# A nanobody against plasmid stabilization system protein

The target is a bacterial plasmid stabilization system protein.

Target sequence: MKYNVFFLSDAEEDLYEIFNYKAKNDSVIKADKLLNNIEEVCKSLSNLPNKGHIPPELECISILDYKEIHHLPYRIIYQIINNNVYIHCILDGRRDIQEILLHRLLR

Starting nanobody, numbered sequentially along its chain: EVQLVESGGGLVQPGRSLTLSCAASGFAFSSYNMGWYRQAPGKQRELVAAISNGGTFYADSVKGRFTISRDNAKNSIYLQMNSLRPEDTALYYCAATRPYVHGGLYWGQGTQVTVSS

Predicted starting complex, target first:
């Protein structure tokens, strides 16, 4: 069964920020390569939507409807609803993302 | 350093043809959607034609007369403009956008096309 994968607006802004950071500190070519790799990982969820795990930040407060996969150091937080995968967050896991994650997902 | 360099503009008579070129560098060209925009004096910039990996788009005012094409080996796009009209007079811009990235848009400096007797 093949799932549809959607990037929500917060995730699109995350990709913009990741792109700009990498382009400024390395090169646009390397930023493009990084984004291609992140996008490929996200699109792999169309075939294997359940391969992620529950983010520890959410599991510890009993929020179990989100999953996480990686393109290290980036954490990709997504939600499965019916036959759709919604990418909510693409965040650098080396940084403290707890506030951002809770704000976006829990209002 | 991202660069988009347009060429091929000029002064032509109505009914004639022109080919615009845009050479791109500094980014992974095949990962971007490319397009041509134009801006006539006193008007807003408008999308003329766009090309992605999945297809092409044309504004109604140019459909059937203009053809966009892409050569990934040369990191270039082209705009073949046939049956030119005075209304096509404008500064033509090459643009590149990255899918799924909010606000990722690059512009060239533009090439002038003037259609006059």
């Amino acid at each position: 069964m093949k799932y549809n994968v959607f990037f929500l607006s917060d995730a699109e802004e995350d990709l913009y920020e990741i792109f700009n950071y990498k382009a400024k500190n390395d090169s646009v070519i390397k930023a493009d390569k990084l984004l291609n790799n992140i996008e490929e990982v996200c699109k792999s969820l169309s075939n294997l939507p359940n391969k992620g795990h529950i983010p520890p930040e959410l599991e510890c407060i009993s929020i179990l409807d989100y999953k996480e996969i990686h393109h290290l150091p980036y954490r990709i937080i997504y939600q499965i609803i019916n036959n759709n995968v919604y990418i909510h967050c693409i965040l650098d896991g080396r940084r403290d993302i707890q506030e951002i994650l809770l704000h976006r997902l829990l209002r | 350093e991202v660069q988009l360099v347009e060429s091929g503009g000029g002064l032509v008579q109505p009914g004639r043809s022109l080919t615009l070129s845009c050479a791109a560098s500094g980014f992974a060209f095949s990962s971007y959607n490319m397009g041509w925009y134009r801006q006539a004096p006193g008007k807003q910039r408008e999308l003329v034609a766009a090309i992605s990996n999945g297809g092409t788009f044309y504004a109604d005012s140019v459909k059937g007369r203009f053809t966009i094409s892409r050569d990934n080996a040369k990191n270039s796009i082209y705009l073949q403009m046939n049956s030119l009209r005075p209304e096509d007079t404008a500064l033509y811009y090459c643009a590149a956008t990255r899918p799924y990235v909010h606000g990722g848009l690059y512009w060239g400096q533009g090439t002038q096309v003037t259609v006059s007797s």

All structures and binding outcomes here are predictions of a computational model, not laboratory observations.

Round 1. Tyrosine in place of the binder's Arg98, in CDR3: a far worse binder, by prediction. In the starting design, our first template, this arginine forms salt bridges with target Asp32 and Glu39, hydrogen bonds to Asn36 and lies against Phe19 and Leu35. The variant cannot be placed reliably on the target. Tyrosine offers nonpolar surface but no positive charge, which may explain the loss.

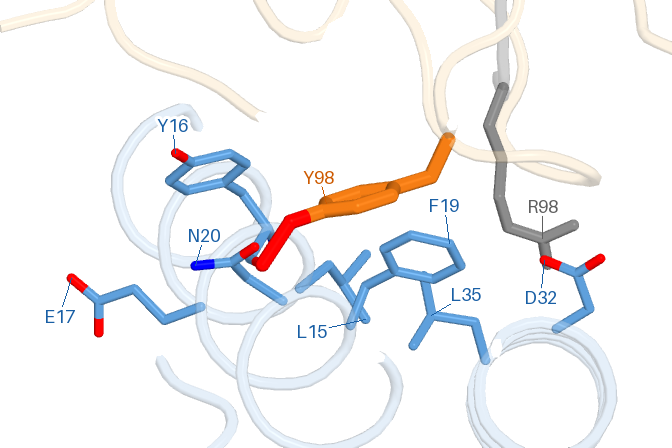
Tyrosine in place of Arg98, with the old side chain gray, the new one orange and target residues, including Phe19, Asp32 and Leu35, blue. These views use one predicted model apiece and draw its polar contacts as dashes; the discussion ignores those that don't recur across predictions.

Round 2. Phenylalanine in place of the binder's Tyr32, in CDR1, is predicted to make binding far inferior to the template's. The tyrosine rests against the target's Asp32 and hydrogen bonds to it. Phenylalanine keeps the ring and lacks only the hydroxyl, suggesting that this bond matters, although the variant's position is too uncertain to confirm it.

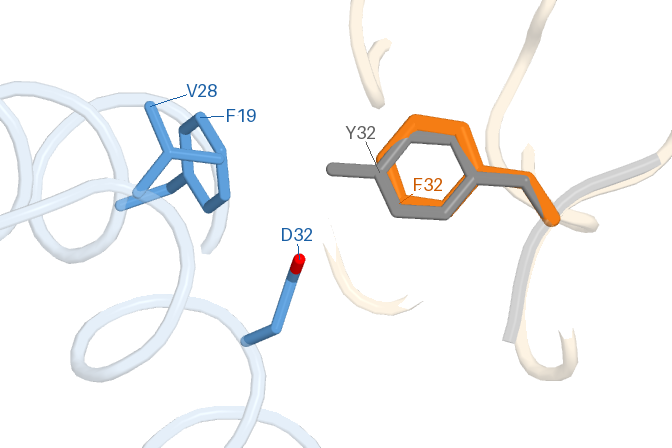
Phenylalanine in place of Tyr32, overlaid on the template's pose near target Phe19, Val28 and Asp32.

Round 3. According to the model, tyrosine in place of Arg98 with methionine in place of Tyr106, both in CDR3, likely diminishes binding greatly. Tyr106 only grazes target Phe19 and Val28 in the template, and the variant yields no dependable complex. The change at 98 is already damaging alone, and methionine does not rescue it.

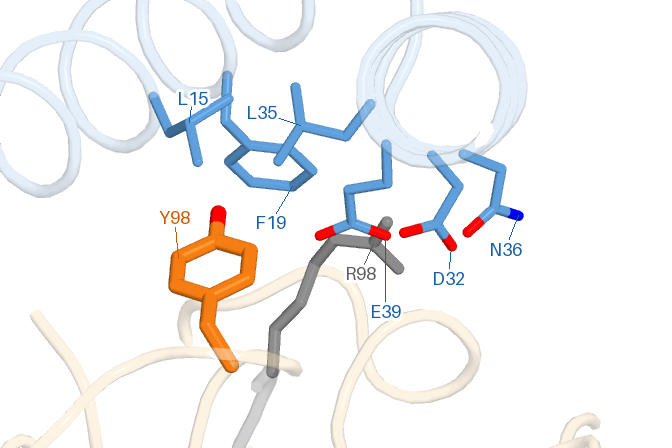
Tyrosine in place of Arg98, near target Phe19, Asp32, Leu35, Asn36 and Glu39.

Round 4. Glutamate in place of Arg98 and asparagine in place of Val101, in CDR3: a much weaker binder, as modelled. The new contacts are uncertain. Glutamate would bring negative charge beside target Asp32 and Glu39, while asparagine would put a polar amide where valine meets target Tyr16. Either could hurt, and this round cannot separate them.

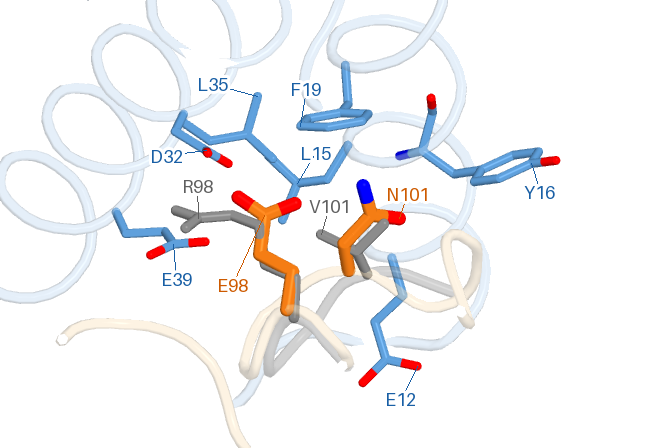
Glutamate in place of Arg98 and asparagine in place of Val101, overlaid on the template's pose near target Tyr16, Asp32 and Glu39.

Round 5. For binding the target, leucine in place of Arg98 is expected to leave the nanobody far below the template. No trustworthy arrangement emerges. Leucine could in principle suit target Phe19 and Leu35, but it cannot replace the salt bridges or the hydrogen bond. Nonpolar contact alone appears insufficient here.

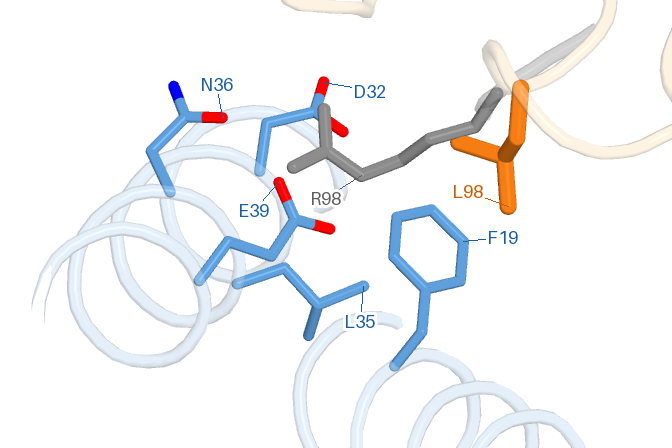
Leucine in place of Arg98, overlaid on the template's pose near target Phe19, Asp32, Leu35 and Glu39.

Round 6. From what the model says, lysine in place of Gly103, in CDR3, likely enhances binding. Glycine only brushes target Tyr16, whereas lysine lies along Tyr16 and Glu13 and forms a salt bridge with the latter. Its hydrocarbon stem suits the ring and its charged tip suits the acid, which apparently outweighs the lost contact between binder His102 and target Glu12. This variant becomes the template.

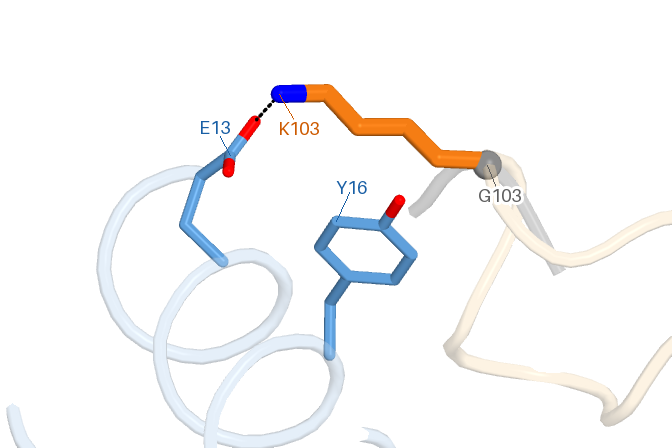
Lysine in place of Gly103, with target Glu13 and Tyr16.

Round 7. Tryptophan in place of Gly26, in CDR1, and tyrosine in place of Lys103: a far poorer binder in the prediction. Gly26 makes only glancing contact with target Val28 and Ile29, where a bulky ring may not fit, and tyrosine gives up the charge that pairs with target Glu13. With no reliable structure for the variant, neither change can be singled out.

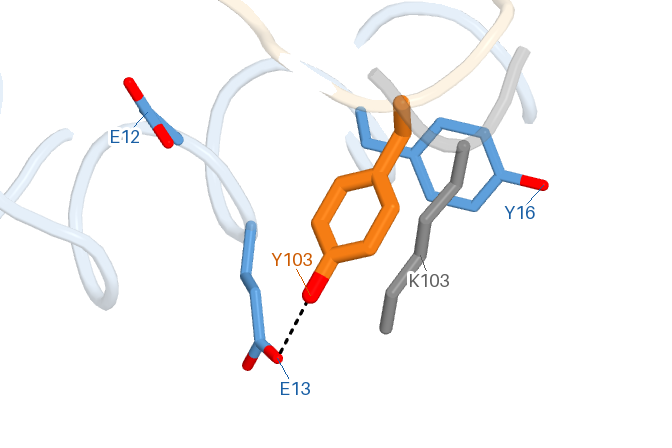
Tyrosine in place of Lys103, with target Glu12, Glu13 and Tyr16.

Round 8. In predicted binding, aspartate in place of Ser31, in CDR1, makes the design inferior to the template. Either side chain hydrogen bonds to target Asn36. Elsewhere, binder His102 gains a hydrogen bond to target Glu12, and binder Leu105 settles against target Tyr16 and Phe19, while Arg98 leaves Phe19. These contacts do not readily explain the decline; added negative charge near an acidic helix is one possibility.

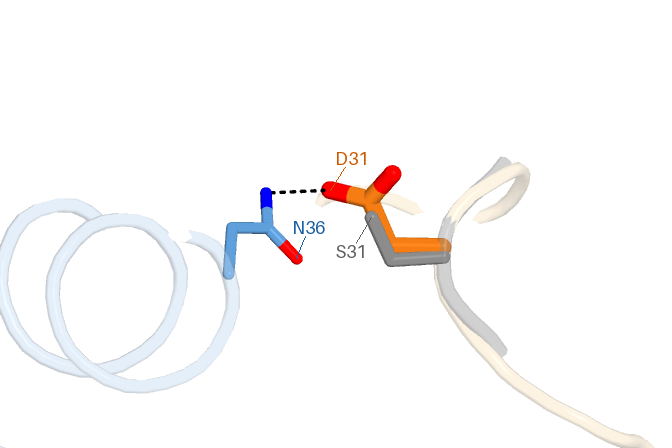
Aspartate in place of Ser31, with target Asn36.

Round 9. The model indicates that valine in place of Phe27, in CDR1, with histidine in place of Arg98 likely weakens binding sharply. Phe27 skims target Val28, Ile29 and Asp32 and may help shape its own loop. Histidine is shorter than arginine and mostly neutral, so it would probably forfeit the salt bridges. The variant's placement is unresolved, as is each change's share of the loss.

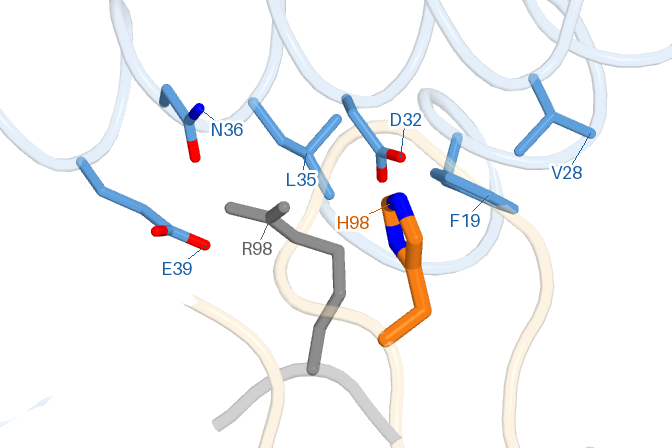
Histidine in place of Arg98, overlaid on the template's pose near target Asp32, Leu35, Asn36 and Glu39.

Round 10. Isoleucine in place of Gly104, in CDR3: a far better binder, by prediction. Glycine barely reaches target Tyr16, and isoleucine itself makes no lasting contact with the target. Its neighbour Leu105, however, now lies against target Tyr16 and Phe19. The benefit may be indirect, with a branched residue restricting a flexible loop so that it presents leucine to these rings. Ile104 joins Lys103 in the template.

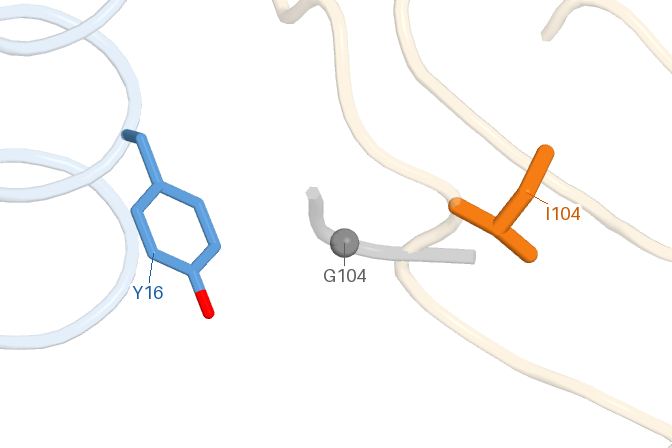
Isoleucine in place of Gly104, with target Tyr16.

Round 11. Aspartate in place of Asn53, in CDR2, with proline in place of His102, in CDR3, makes the design superior to the template in computed binding. Position 53 has no steady hold on the target before or after, and proline only grazes target Glu12, where the current template's histidine rests. Binder Ile104 now takes over target Tyr16 and Phe19 from Leu105, and Arg98 loses contact with Phe19. Proline may reshape the loop, but neither change is tested alone. Both enter the template.

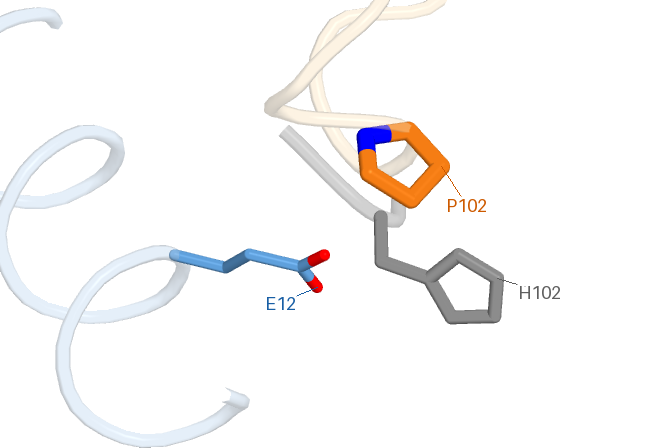
Proline in place of His102, with target Glu12.

Round 12. By the model's account, tyrosine in place of Ile104 likely diminishes binding. Isoleucine sits against target Tyr16 and Phe19, whereas tyrosine finds no stable partner. The binder also loses the Lys103 salt bridge to target Glu13, the Tyr100 contact with Lys43 and the Val101 contact with Leu15. New contacts from binder Arg98, Pro102 and Leu105 apparently do not compensate. The larger ring seems to rearrange the loop unfavourably.

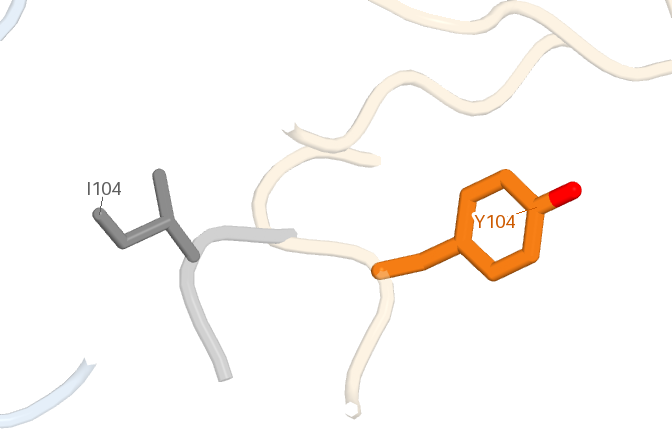
Tyrosine in place of Ile104, with the template binder overlaid on the new pose and no target residue near enough to draw.

Round 13. Arginine in place of the binder's Ala28, in CDR1: essentially no change in predicted binding. Arginine keeps alanine's contact and backbone hydrogen bond with target Asp32, and also reaches Ile29 and Lys33. A backbone bond needs no particular side chain, and the extra contact may only repay the cost of ordering a flexible one. The template keeps alanine.

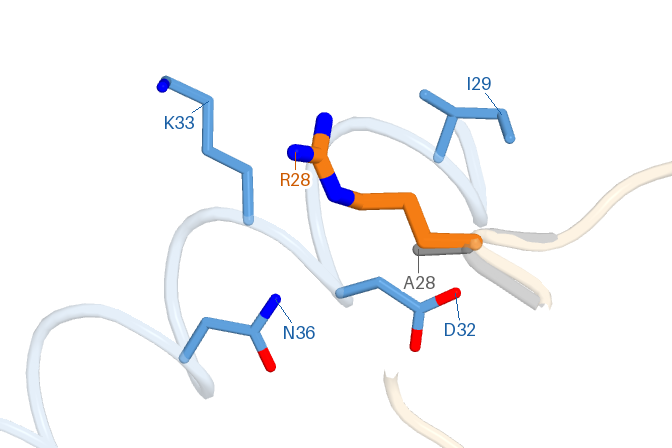
Arginine in place of Ala28, with target Ile29, Asp32, Lys33 and Asn36.

Round 14. Lysine in place of the binder's Tyr32 is expected to make binding far inferior to the template's. A salt bridge to target Asp32 replaces tyrosine's hydrogen bond and ring contact, but the nanobody shifts. Binder Ala28 loses its hold on Asp32, and framework Val2 slides from target Val28 to Ile29, although Arg98 gains contact with Phe19 and a bond to the Asp32 backbone. Together with round 2, this suggests that the site needs a hydroxyl held in position by a ring.

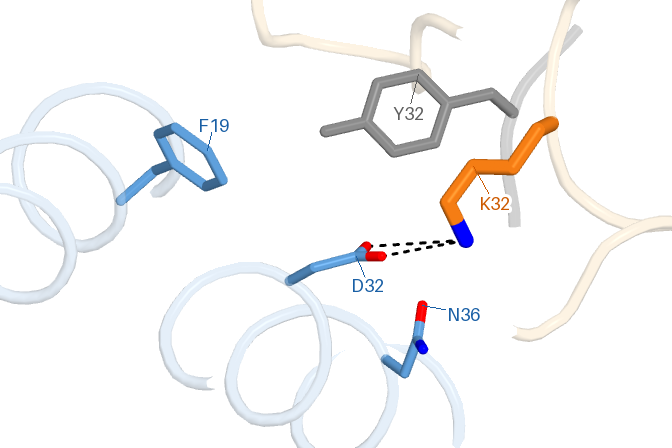
Lysine in place of Tyr32, with target Phe19, Asp32 and Asn36.

Round 15. From what the model says, histidine in place of Arg98, now on its own, likely reduces binding. Histidine still touches target Leu35 but loses the salt bridges to Asp32 and Glu39 and the hydrogen bond to Asn36. Binder Tyr100 gains a hydrogen bond to Glu39 and Pro102 meets target Glu12, apparently too little to replace arginine's polar network.

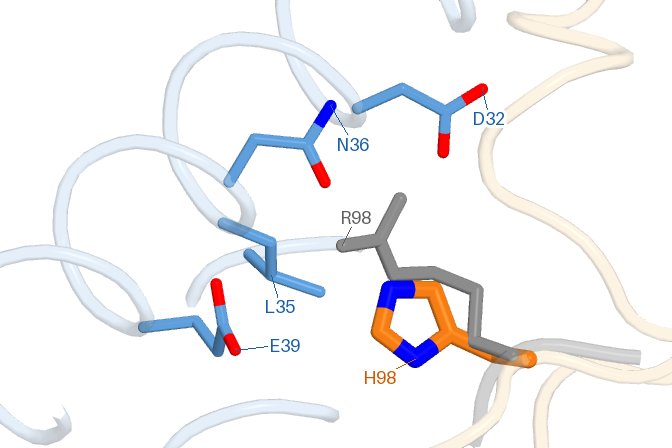
Histidine in place of Arg98, with target Asp32, Leu35, Asn36 and Glu39.

Round 16. Histidine in place of Arg98 and lysine in place of Tyr100, in CDR3: a far worse binder, as computed. Histidine again retains only target Leu35. Tyr100 spans target Phe7, Glu39 and Lys43, while lysine contacts just Glu39, forming a salt bridge. The drop exceeds that of round 15, suggesting that the broad aromatic contact is worth more than the new charge pair, at least alongside His98.

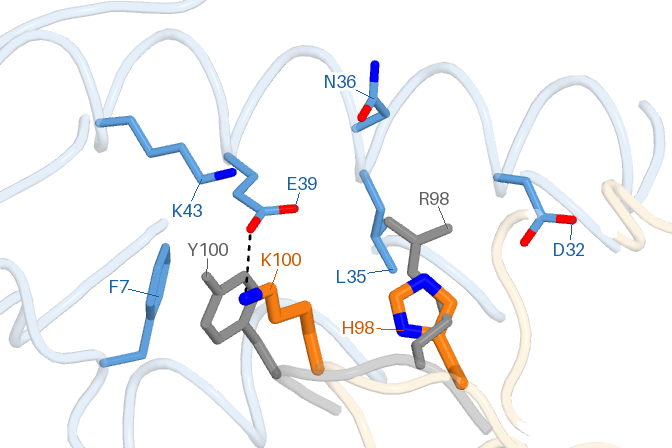
Lysine in place of Tyr100 and histidine in place of Arg98, near target Phe7, Leu35, Glu39 and Lys43.

Round 17. In modelled binding, aspartate in place of Lys103 with glutamine in place of Ile104 falls far short of the template. Aspartate touches and hydrogen bonds to target Tyr16, but loses the salt bridge to Glu13 and may repel that acid. Glutamine keeps target Phe19 but not Tyr16. Binder Arg98 regains Phe19, and Tyr100 loses target Lys43. Charge reversal and reduced nonpolar contact could both contribute.

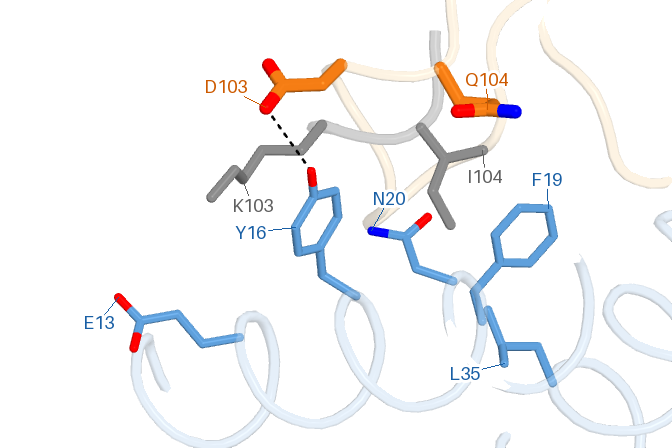
Aspartate in place of Lys103 and glutamine in place of Ile104, near target Glu13, Tyr16 and Phe19.

Round 18. The model suggests that glutamate in place of Arg98 with aspartate in place of Lys103 greatly diminishes binding. The template's basic side chains pair with target Asp32, Glu39 and Glu13, and the variant would face those acids with acids of its own. Repulsion is a reasonable inference, though there is no credible complex to inspect.

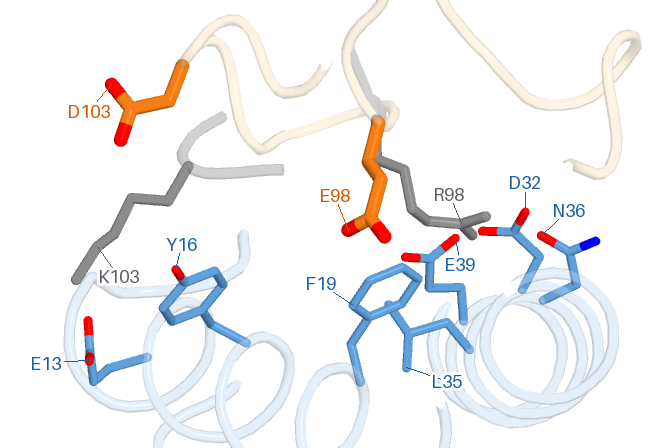
Glutamate in place of Arg98 and aspartate in place of Lys103, overlaid on the template's pose near target Glu13, Asp32 and Glu39.

Round 19. Methionine in place of the binder's Ala28: about the same predicted binding. Like arginine in round 13, it adds contact with target Ile29 and Lys33 while preserving the contact and backbone bond with Asp32. Neither a charged nor a nonpolar extension brings a clear gain, so the backbone probably does the useful work. Alanine stays.

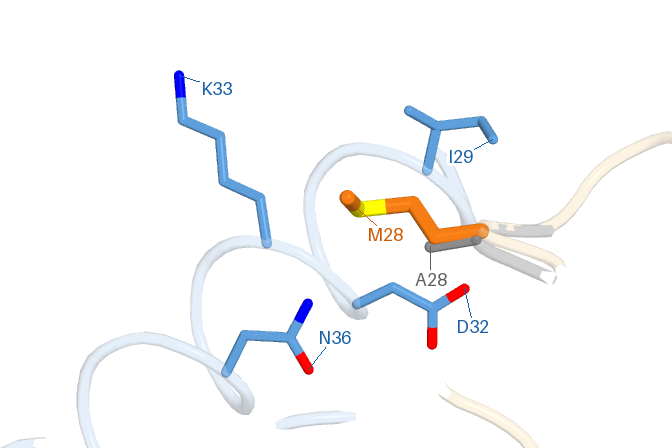
Methionine in place of Ala28, with target Ile29, Asp32, Lys33 and Asn36.

The best design overall is the template from round 11, predicted to bind far better than the start, with a confidently modelled interface. It carries aspartate in place of Asn53, proline in place of His102, lysine in place of Gly103 and isoleucine in place of Gly104.

Final sequence: EVQLVESGGGLVQPGRSLTLSCAASGFAFSSYNMGWYRQAPGKQRELVAAISDGGTFYADSVKGRFTISRDNAKNSIYLQMNSLRPEDTALYYCAATRPYVPKILYWGQGTQVTVSS

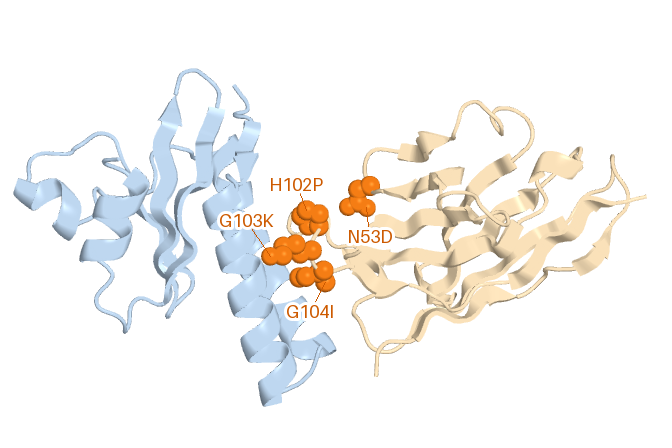
The whole final complex, with the target pale blue, the binder pale orange and side chains that differ from the start as orange spheres.

The predictions favour a binder that meets this target's acidic helices with well-placed positive charge and covers their aromatic residues with nonpolar side chains. In CDR3, that means arginine at 98 for target Asp32, Asn36 and Glu39, and lysine at 103 for Glu13 and Tyr16. It also means tyrosine at 100 across target Phe7, Glu39 and Lys43, and isoleucine at 104 against Tyr16 and Phe19, with binder Val101 covering Leu15 and Tyr16. Binder Pro102 and Asp53 are supported only as a pair.

In CDR1, the predictions favour tyrosine at 32 and a backbone hydrogen bond from 28, both directed at target Asp32, while the side chain at 28 has some freedom. They argue against acids at binder position 31 and, from combined changes, at 98 and 103, against neutral substitutes for Arg98, and against tyrosine at 104. They also discourage trading the tyrosine at 32 or 100 for lysine, even when the trade creates a salt bridge.